# Recognizing a Zoogloea helix-turn-helix regulator with a nanobody

A surface that mixes charged side chains, leucines and exposed backbone poses a problem of compensation. Polar groups give up water when a binder covers them and need suitable partners in return, while nonpolar groups need a close fit. The helices and loops of this site, on a helix-turn-helix transcriptional regulator from Zoogloea, presented both demands.

Target sequence, possibly one domain of the protein: MWEDRIVCRLRNSSYRRRNGLDAAAAFGKVLRRLRRQRGLTQEQLGLESDLRRTYVSVLELGRQQPSLTTILKLAAALGEPPGALVDLAADELRRGHHKPRQS

Starting nanobody (VHH): EVQLAESGGGLVEPGGSLRLSCAASGRIGSSSRLGWGRQAPGKQRELVATIRSDGTTRYVDSVKGRFTISRDNAKNTVYLQMNSLKPEDTAVYYCNAKDLSLASPGYTSWGQGTQVTVSS

Structure prediction before any mutation:
Amino acid sequence: MWEDRIVCRLRNSSYRRRNGLDAAAAFGKVLRRLRRQRGLTQEQLGLESDLRRTYVSVLELGRQQPSLTTILKLAAALGEPPGALVDLAADELRRGHHKPRQS
Amino acid sequence: EVQLAESGGGLVEPGGSLRLSCAASGRIGSSSRLGWGRQAPGKQRELVATIRSDGTTRYVDSVKGRFTISRDNAKNTVYLQMNSLKPEDTAVYYCNAKDLSLASPGYTSWGQGTQVTVSS
Repeated sequence: MWEDRIVCRLRNSSYRRRNGLDAAAAFGKVLRRLRRQRGLTQEQLGLESDLRRTYVSVLELGRQQPSLTTILKLAAALGEPPGALVDLAADELRRGHHKPRQS
Repeated sequence: EVQLAESGGGLVEPGGSLRLSCAASGRIGSSSRLGWGRQAPGKQRELVATIRSDGTTRYVDSVKGRFTISRDNAKNTVYLQMNSLKPEDTAVYYCNAKDLSLASPGYTSWGQGTQVTVSS
């Protein structure tokens, strides 16, 4: 049971979301790899998925986690089932678990 | 499913204008995005302009300000007005339809293409 209230709220996202940052980074790596395999620029993937190019860039850099809706849009744009994107991100997390994180 | 037929391509001098038309047949849902892509010799096909059913348009930077996409829902037709054409715009232009519904498999259709050649 969590104690507090105080406890701060979880607005300290960088520290308390360490696993979330790892997942965002893993998803970003998968996204960049799949995009490049299809010969798409970030601008083209943004047009294909109805997302802004800058948002695609943010996702690939691992700076934000995608929503479920965003995952579905990206999977459709890349011709992948949505479960495959999630599975690949999970695989990436397992490999990156042994490596120092880049700051 | 939707089927797409492009027309309006041709040979034009630099600085000239062309208007491409795309007749769509079959079901076009309210969640569909229409668009135009192009494929220059030796390059991959790329989207250049899109328009959603609510009228929202997007363009790649290389054509922004020169190309205008529009749609006529009553005629089931999408247009691409191309002004200030440059030799770099030479390509086969394809009409594109994409189902944006998240309940669908994200179906995408392309037409057969119409050639646009910009040369002096």

Every structure and binding outcome here came from prediction, and none from measurement. Residues are numbered sequentially along each chain, without an antibody numbering scheme.

At the outset, the binder's Arg33, in the first hypervariable loop (CDR1), hydrogen-bonded to the backbone of target Leu47 and Glu48. In CDR2, Arg52 and Arg58 formed salt bridges with target Asp50. In CDR3, Leu102 lay against target Thr69 and Leu72, while framework residues met the stretch from target Gly39 to Glu48.

Each candidate was built from and compared with the working design, the best obtained up to that point. All substitutions were in the binder.

## Lysine 98 to aspartate, leucine 100 to aspartate

With aspartates at both CDR3 positions, predicted binding was reduced. Lys98 had grazed target Glu48, Ala76 and Ala77, and Leu100 had grazed target Asp50. The candidate could not be docked reliably, so its contacts were unknown, but adding carboxylates beside acidic residues plausibly caused repulsion. The working design was retained.

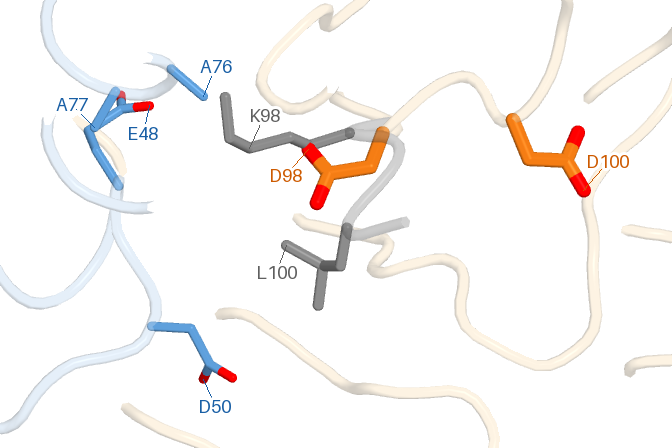
Aspartates 98 and 100 overlaid on the earlier pose near target Glu48 and Asp50, with old side chains gray, new ones orange and target residues blue. In every panel, a dashed line is a polar contact in that particular model; the text goes by what most predictions agree on, which may be fewer bonds.

## Arginine 58 to phenylalanine, lysine 98 to histidine

Introducing phenylalanine in CDR2 and histidine in CDR3 was predicted to impair binding severely. Besides pairing with target Asp50, Arg58 had hydrogen-bonded to the backbone of target Gly46 and Leu51 and rested against target Leu47. Phenylalanine could offer only the packing. No dependable pose emerged, histidine's share was unresolved, and both substitutions were dropped.

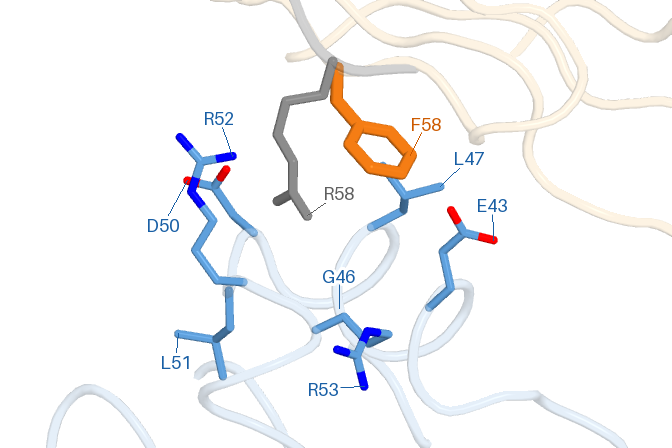
Arginine 58 to phenylalanine, overlaid on the earlier pose beside target Gly46, Leu47, Asp50 and Leu51.

## Threonine 56 to isoleucine, glycine 106 to arginine

Isoleucine in CDR2 with arginine in CDR3 left predicted binding essentially unchanged. Position 56 made no lasting contact with either side chain. Arg106 reached the backbone of target Glu80, which glycine had not. Meanwhile, binder Lys98 gained a salt bridge to target Glu48 as Arg33 lost its bond to that residue's backbone. These exchanges may have offset one another, and neither substitution was kept.

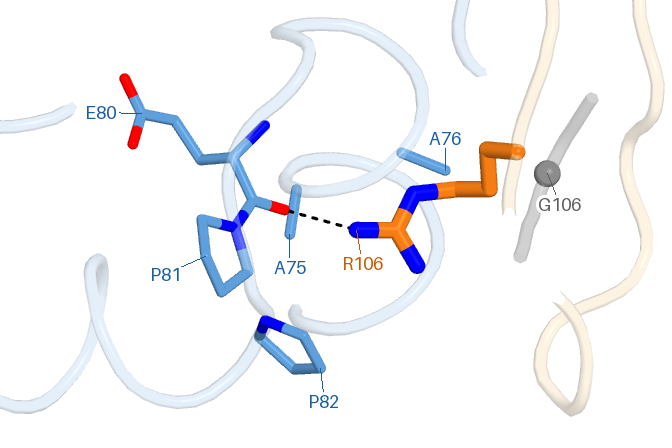
Glycine 106 to arginine, with target Ala76, Glu80 and Pro81.

## Arginine 33 to phenylalanine, arginine 58 to leucine

Exchanging these arginines for phenylalanine and leucine caused a large decrease in predicted affinity. Both had donated hydrogen bonds to the target's backbone, which hydrocarbon side chains cannot do. That loss was a reasonable explanation, although the new pose was too uncertain to confirm it. The working design stood.

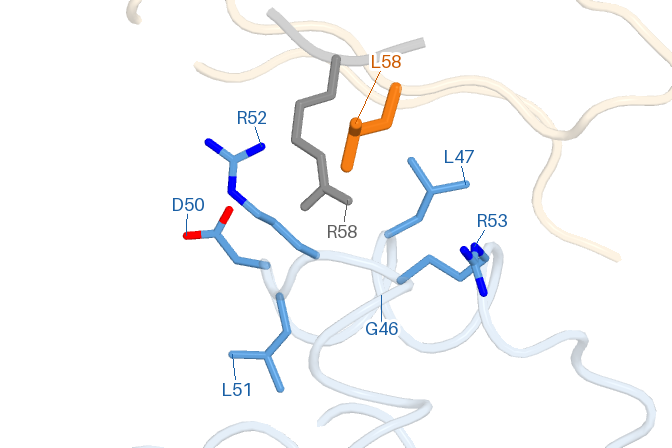
Arginine 58 to leucine, near target Gly46, Leu47, Asp50 and Leu51.

## Arginine 33 to glycine, leucine 102 to methionine, glycine 106 to aspartate

This candidate combined glycine in CDR1 with methionine and aspartate in CDR3, and was computed to be unfavorable. Glycine removed the side chain that had bonded to the backbone of target Leu47 and Glu48. Methionine replaced a branched contact with target Thr69 and Leu72, and aspartate added charge at a previously uninvolved position. Without a trustworthy pose, the causes remained open, and the set was discarded.

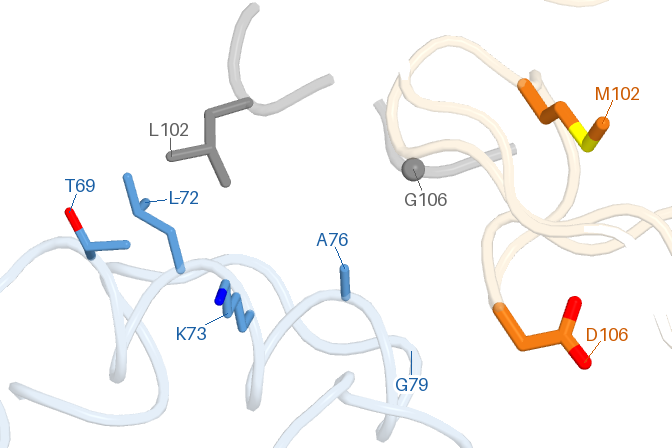
Leucine 102 to methionine and glycine 106 to aspartate, overlaid on the earlier pose near target Thr69, Leu72 and Gly79.

## Arginine 58 to glutamine, lysine 98 to valine, leucine 100 to histidine

Glutamine, valine and histidine together were expected to hurt binding greatly. Glutamine can donate hydrogen bonds, but it is neutral and shorter than arginine, and may not have spanned the target backbone that Arg58 reached. The two CDR3 substitutions altered marginal contacts near target Glu48 and Asp50. The binder's placement became uncertain, and nothing was carried forward.

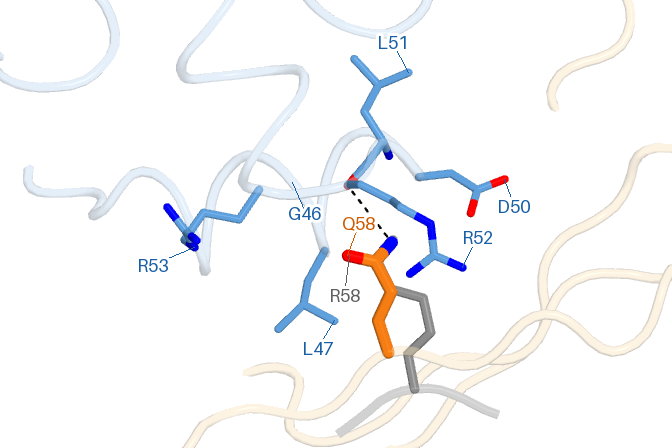
Arginine 58 to glutamine, with target Gly46, Leu47, Asp50 and Leu51.

## Arginine 33 to tryptophan, lysine 98 to arginine

Predicted affinity decreased with tryptophan at 33 and arginine at 98. The latter preserved the positive charge near target Glu48, whereas the former put a rigid ring where a flexible donor had met the target's backbone. Tryptophan was thus the likelier cause, though no reliable pose supported that inference. The pair was set aside.

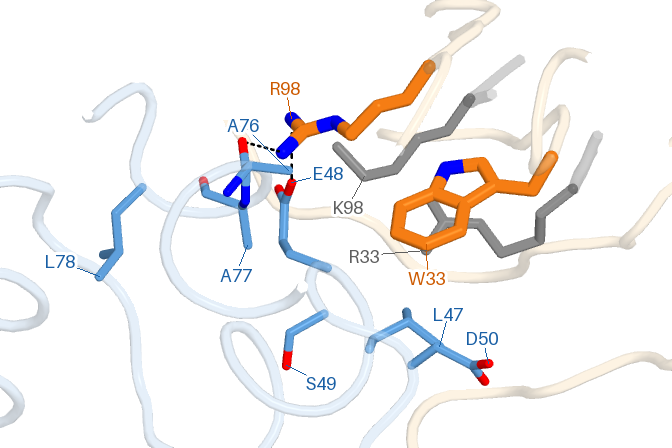
Arginine 33 to tryptophan and lysine 98 to arginine, near target Leu47, Glu48 and Ala76.

## Threonine 50 to valine, arginine 52 to lysine, lysine 98 to isoleucine

Valine and lysine in CDR2, joined by isoleucine in CDR3, sharply reduced predicted binding. Binder Thr50 had only brushed target Leu47, and lysine preserved the charge with which Arg52 met target Asp50. Isoleucine removed a charge near target Glu48. The old contacts did not readily explain so large a loss, and the new ones could not be established. None of the three was retained.

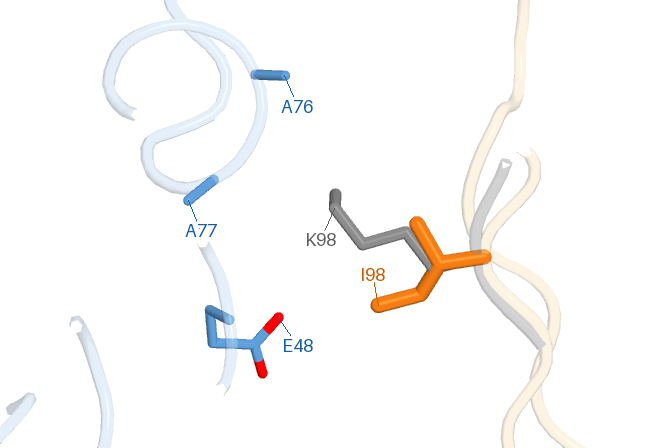
Lysine 98 to isoleucine, overlaid on the earlier pose beside target Glu48, Ala76 and Ala77.

## Arginine 33 to tyrosine, threonine 50 to serine, tyrosine 59 to arginine

Tyrosine in CDR1 with serine and arginine in CDR2 was computed to be strongly unfavorable. Binder Thr50 and Tyr59 had made only glancing contact with target Leu47 and Glu43, respectively. The clearest casualty was Arg33, whose backbone bonds a tyrosine hydroxyl might not reproduce. The complex was poorly defined, and the working design remained in place.

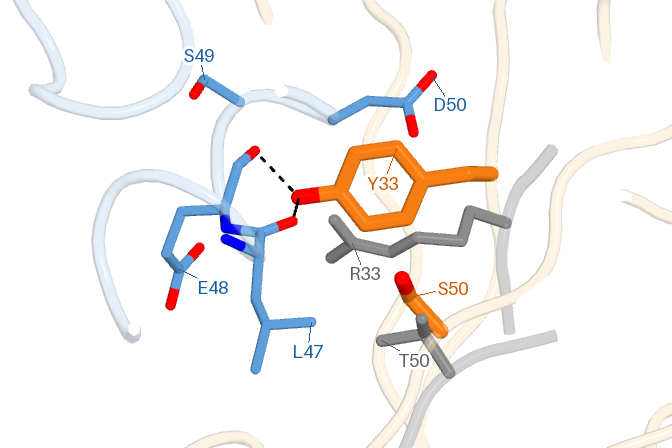
Arginine 33 to tyrosine and threonine 50 to serine, with target Leu47, Glu48 and Asp50.

## Arginine 33 to histidine, lysine 98 to tryptophan

Placing histidine at 33 and tryptophan at 98 was predicted to impair binding substantially. Two flexible cations near target Glu48 gave way to largely neutral rings, probably sacrificing both reach and electrostatic attraction. No convincing pose was found, and the candidate was abandoned.

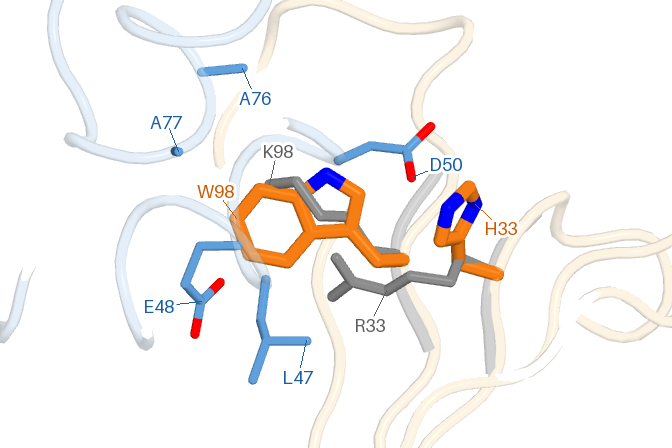
Arginine 33 to histidine and lysine 98 to tryptophan, overlaid on the earlier pose near target Leu47, Glu48 and Ala76.

## Arginine 52 to lysine, tyrosine 59 to glutamate, leucine 100 to glycine

With lysine and glutamate in CDR2 and glycine in CDR3, predicted binding was improved. Lys52 kept the salt bridge to target Asp50 without arginine's additional packing. Glu59 and Gly100 gave up their predecessors' faint contacts with target Glu43 and Asp50. These contacts did not explain the gain, but they suggested that lysine alone had not caused the earlier loss in which it appeared. This candidate became the working design.

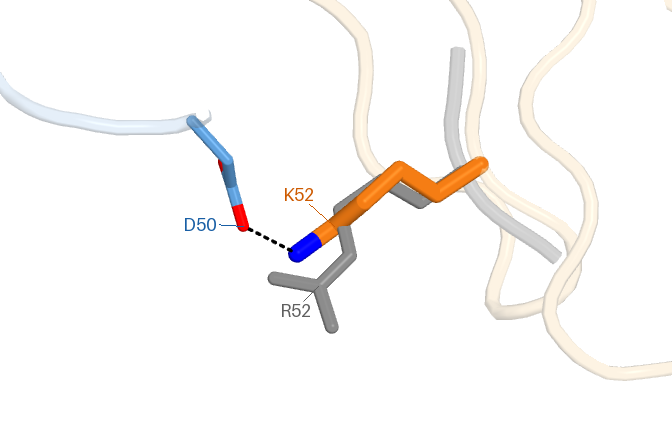
Arginine 52 to lysine, beside target Asp50.

## Glycine 100 to leucine, glycine 106 to arginine

Restoring leucine and reintroducing arginine in CDR3 increased predicted affinity. Leu100 now nestled against target Asp50, while Arg106, like glycine before it, found no persistent partner. Binder Lys98 gained a salt bridge and a backbone hydrogen bond with target Glu48, and Arg58 lost its salt bridge to target Asp50. Better packing by CDR3 may have contributed, though neither substitution was isolated. Both entered the working design.

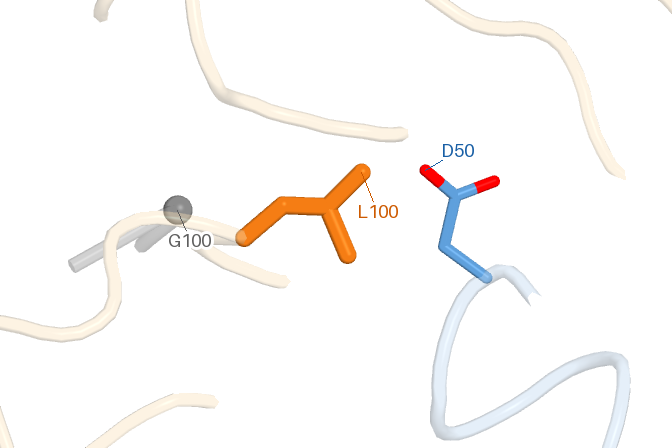
Glycine 100 to leucine, beside target Asp50.

## Arginine 58 to tryptophan, lysine 98 to asparagine

Tryptophan at 58 with asparagine at 98 greatly reduced predicted binding. Arg58 had still been bonded to the backbone of target Gly46 and Leu51, a geometry that an indole ring was unlikely to match. Neutral asparagine could not sustain Lys98's salt bridge to target Glu48. The pose was unreliable, and both substitutions were rejected.

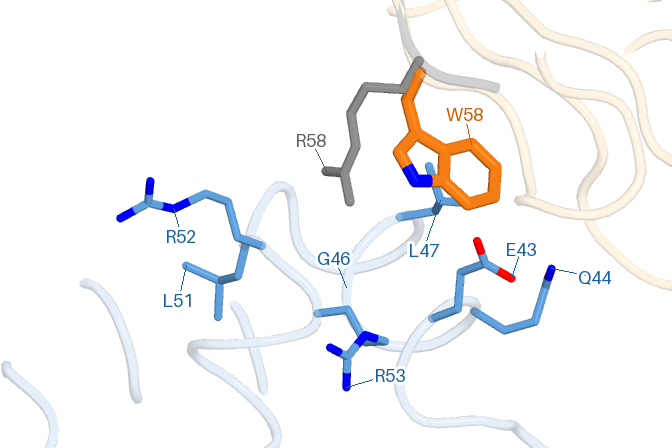
Arginine 58 to tryptophan, overlaid on the earlier pose near target Gly46, Leu47 and Leu51.

## Arginine 33 to glutamine, threonine 50 to serine, leucine 102 to tyrosine

Glutamine, serine and tyrosine, one in each CDR, were expected to hurt binding considerably. Glutamine shortened the donor that had reached target Leu47's backbone, and serine trimmed a slight contact with the same residue. Tyrosine may have crowded target Leu72 and Lys73, where Leu102 had rested. With no secure placement, these possibilities could not be separated. The working design was unaltered.

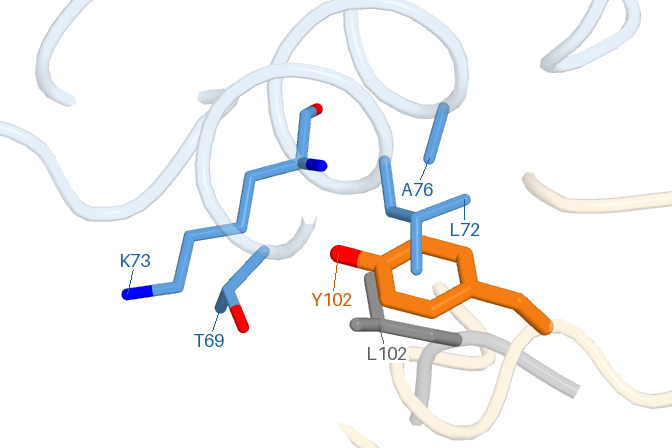
Leucine 102 to tyrosine, with target Thr69, Leu72, Lys73 and Ala76.

## Lysine 52 to isoleucine, arginine 58 to proline

Putting isoleucine and proline into CDR2 produced a steep decrease in predicted affinity. Ile52 touched target Asp50 but could not form a salt bridge. Pro58 still met target Leu47, without the hydrogen bonds to target Gly46 and Leu51. Binder Arg33 regained its bond to target Glu48's backbone, framework contacts shifted, and Leu102 left target Lys73. Packing apparently could not replace the lost polar interactions, and the pair was not kept.

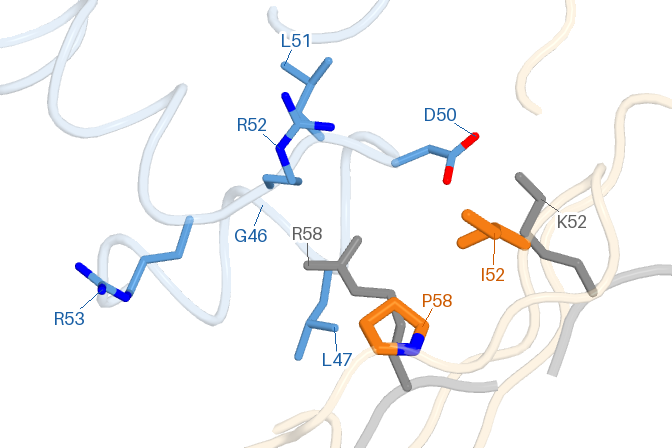
Lysine 52 to isoleucine and arginine 58 to proline, near target Gly46, Leu47, Asp50 and Leu51.

## Serine 32 to isoleucine, proline 105 to isoleucine

Isoleucines in CDR1 and CDR3 were predicted to improve binding. Position 32 remained without a stable contact, but Ile105 settled against target Ala76, a small nonpolar surface that proline had not engaged. Binder Gln44 and Arg106 gained hydrogen bonds to the backbone of target Gly39 and Glu80, respectively, and Leu102 met target Thr69. Binder Arg58 lost its bond to target Gly46, and Lys98 lost its polar contacts with target Glu48. The new packing and a looser loop were plausible contributors, although Ile32 could not be excluded. Both substitutions were adopted.

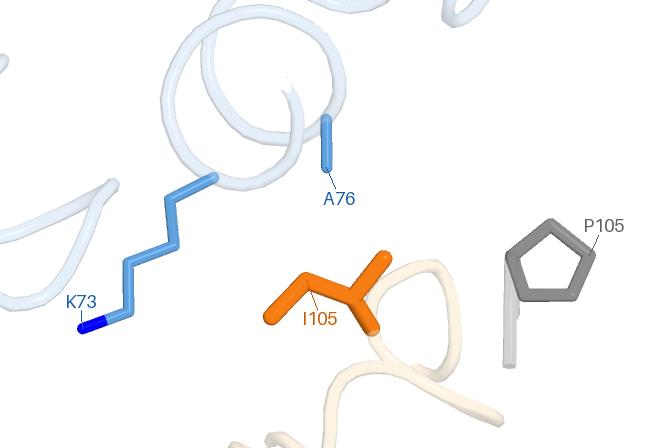
Proline 105 to isoleucine near target Lys73 and Ala76, with the old binder overlaid on the new pose.

## The resulting design

That last candidate was the best overall, with a confidently modelled interface and predicted binding far better than at the start. It differed from the starting nanobody by Ile32, Lys52, Glu59, Ile105 and Arg106.

Final sequence: EVQLAESGGGLVEPGGSLRLSCAASGRIGSSIRLGWGRQAPGKQRELVATIKSDGTTREVDSVKGRFTISRDNAKNTVYLQMNSLKPEDTAVYYCNAKDLSLASIRYTSWGQGTQVTVSS

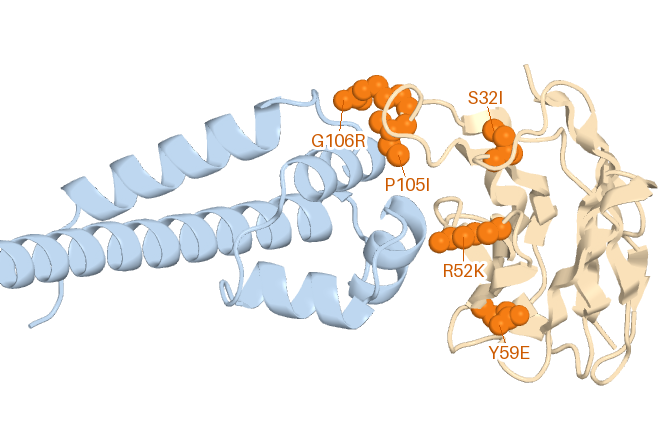
The final complex, with the target pale blue, the binder pale orange and side chains that differ from the start as orange spheres.

## What the target asked of a binder

The predictions favored long, positively charged donors at binder positions 33 and 58, where arginines bonded to the backbone of target Leu47 and Leu51, respectively. Every candidate replacing either was predicted to bind worse, though always with other substitutions present. Position 52 favored a cation facing target Asp50, and lysine sufficed. Lys98 also appeared worth keeping, although its salt bridge was not a constant feature.

Around this polar center, the predictions favored aliphatic side chains in CDR3: Leu100 against target Asp50, Leu102 against target Thr69 and Ile105 against target Ala76. Arg106 reached target Glu80's backbone, but its independent value was unclear. Binder Thr50 packed against target Leu47, while the framework's Gln44, Leu47, Val60 and Asp61 covered the stretch from target Arg38 to Glu48. Those framework positions were never varied, including Asp61 despite its like charge beside target Glu43.

The predictions argued against rings or shorter side chains at 33 and 58, against acidic residues at 98 and 100 together, and against trading the polar contacts of CDR2 for hydrophobic contact alone.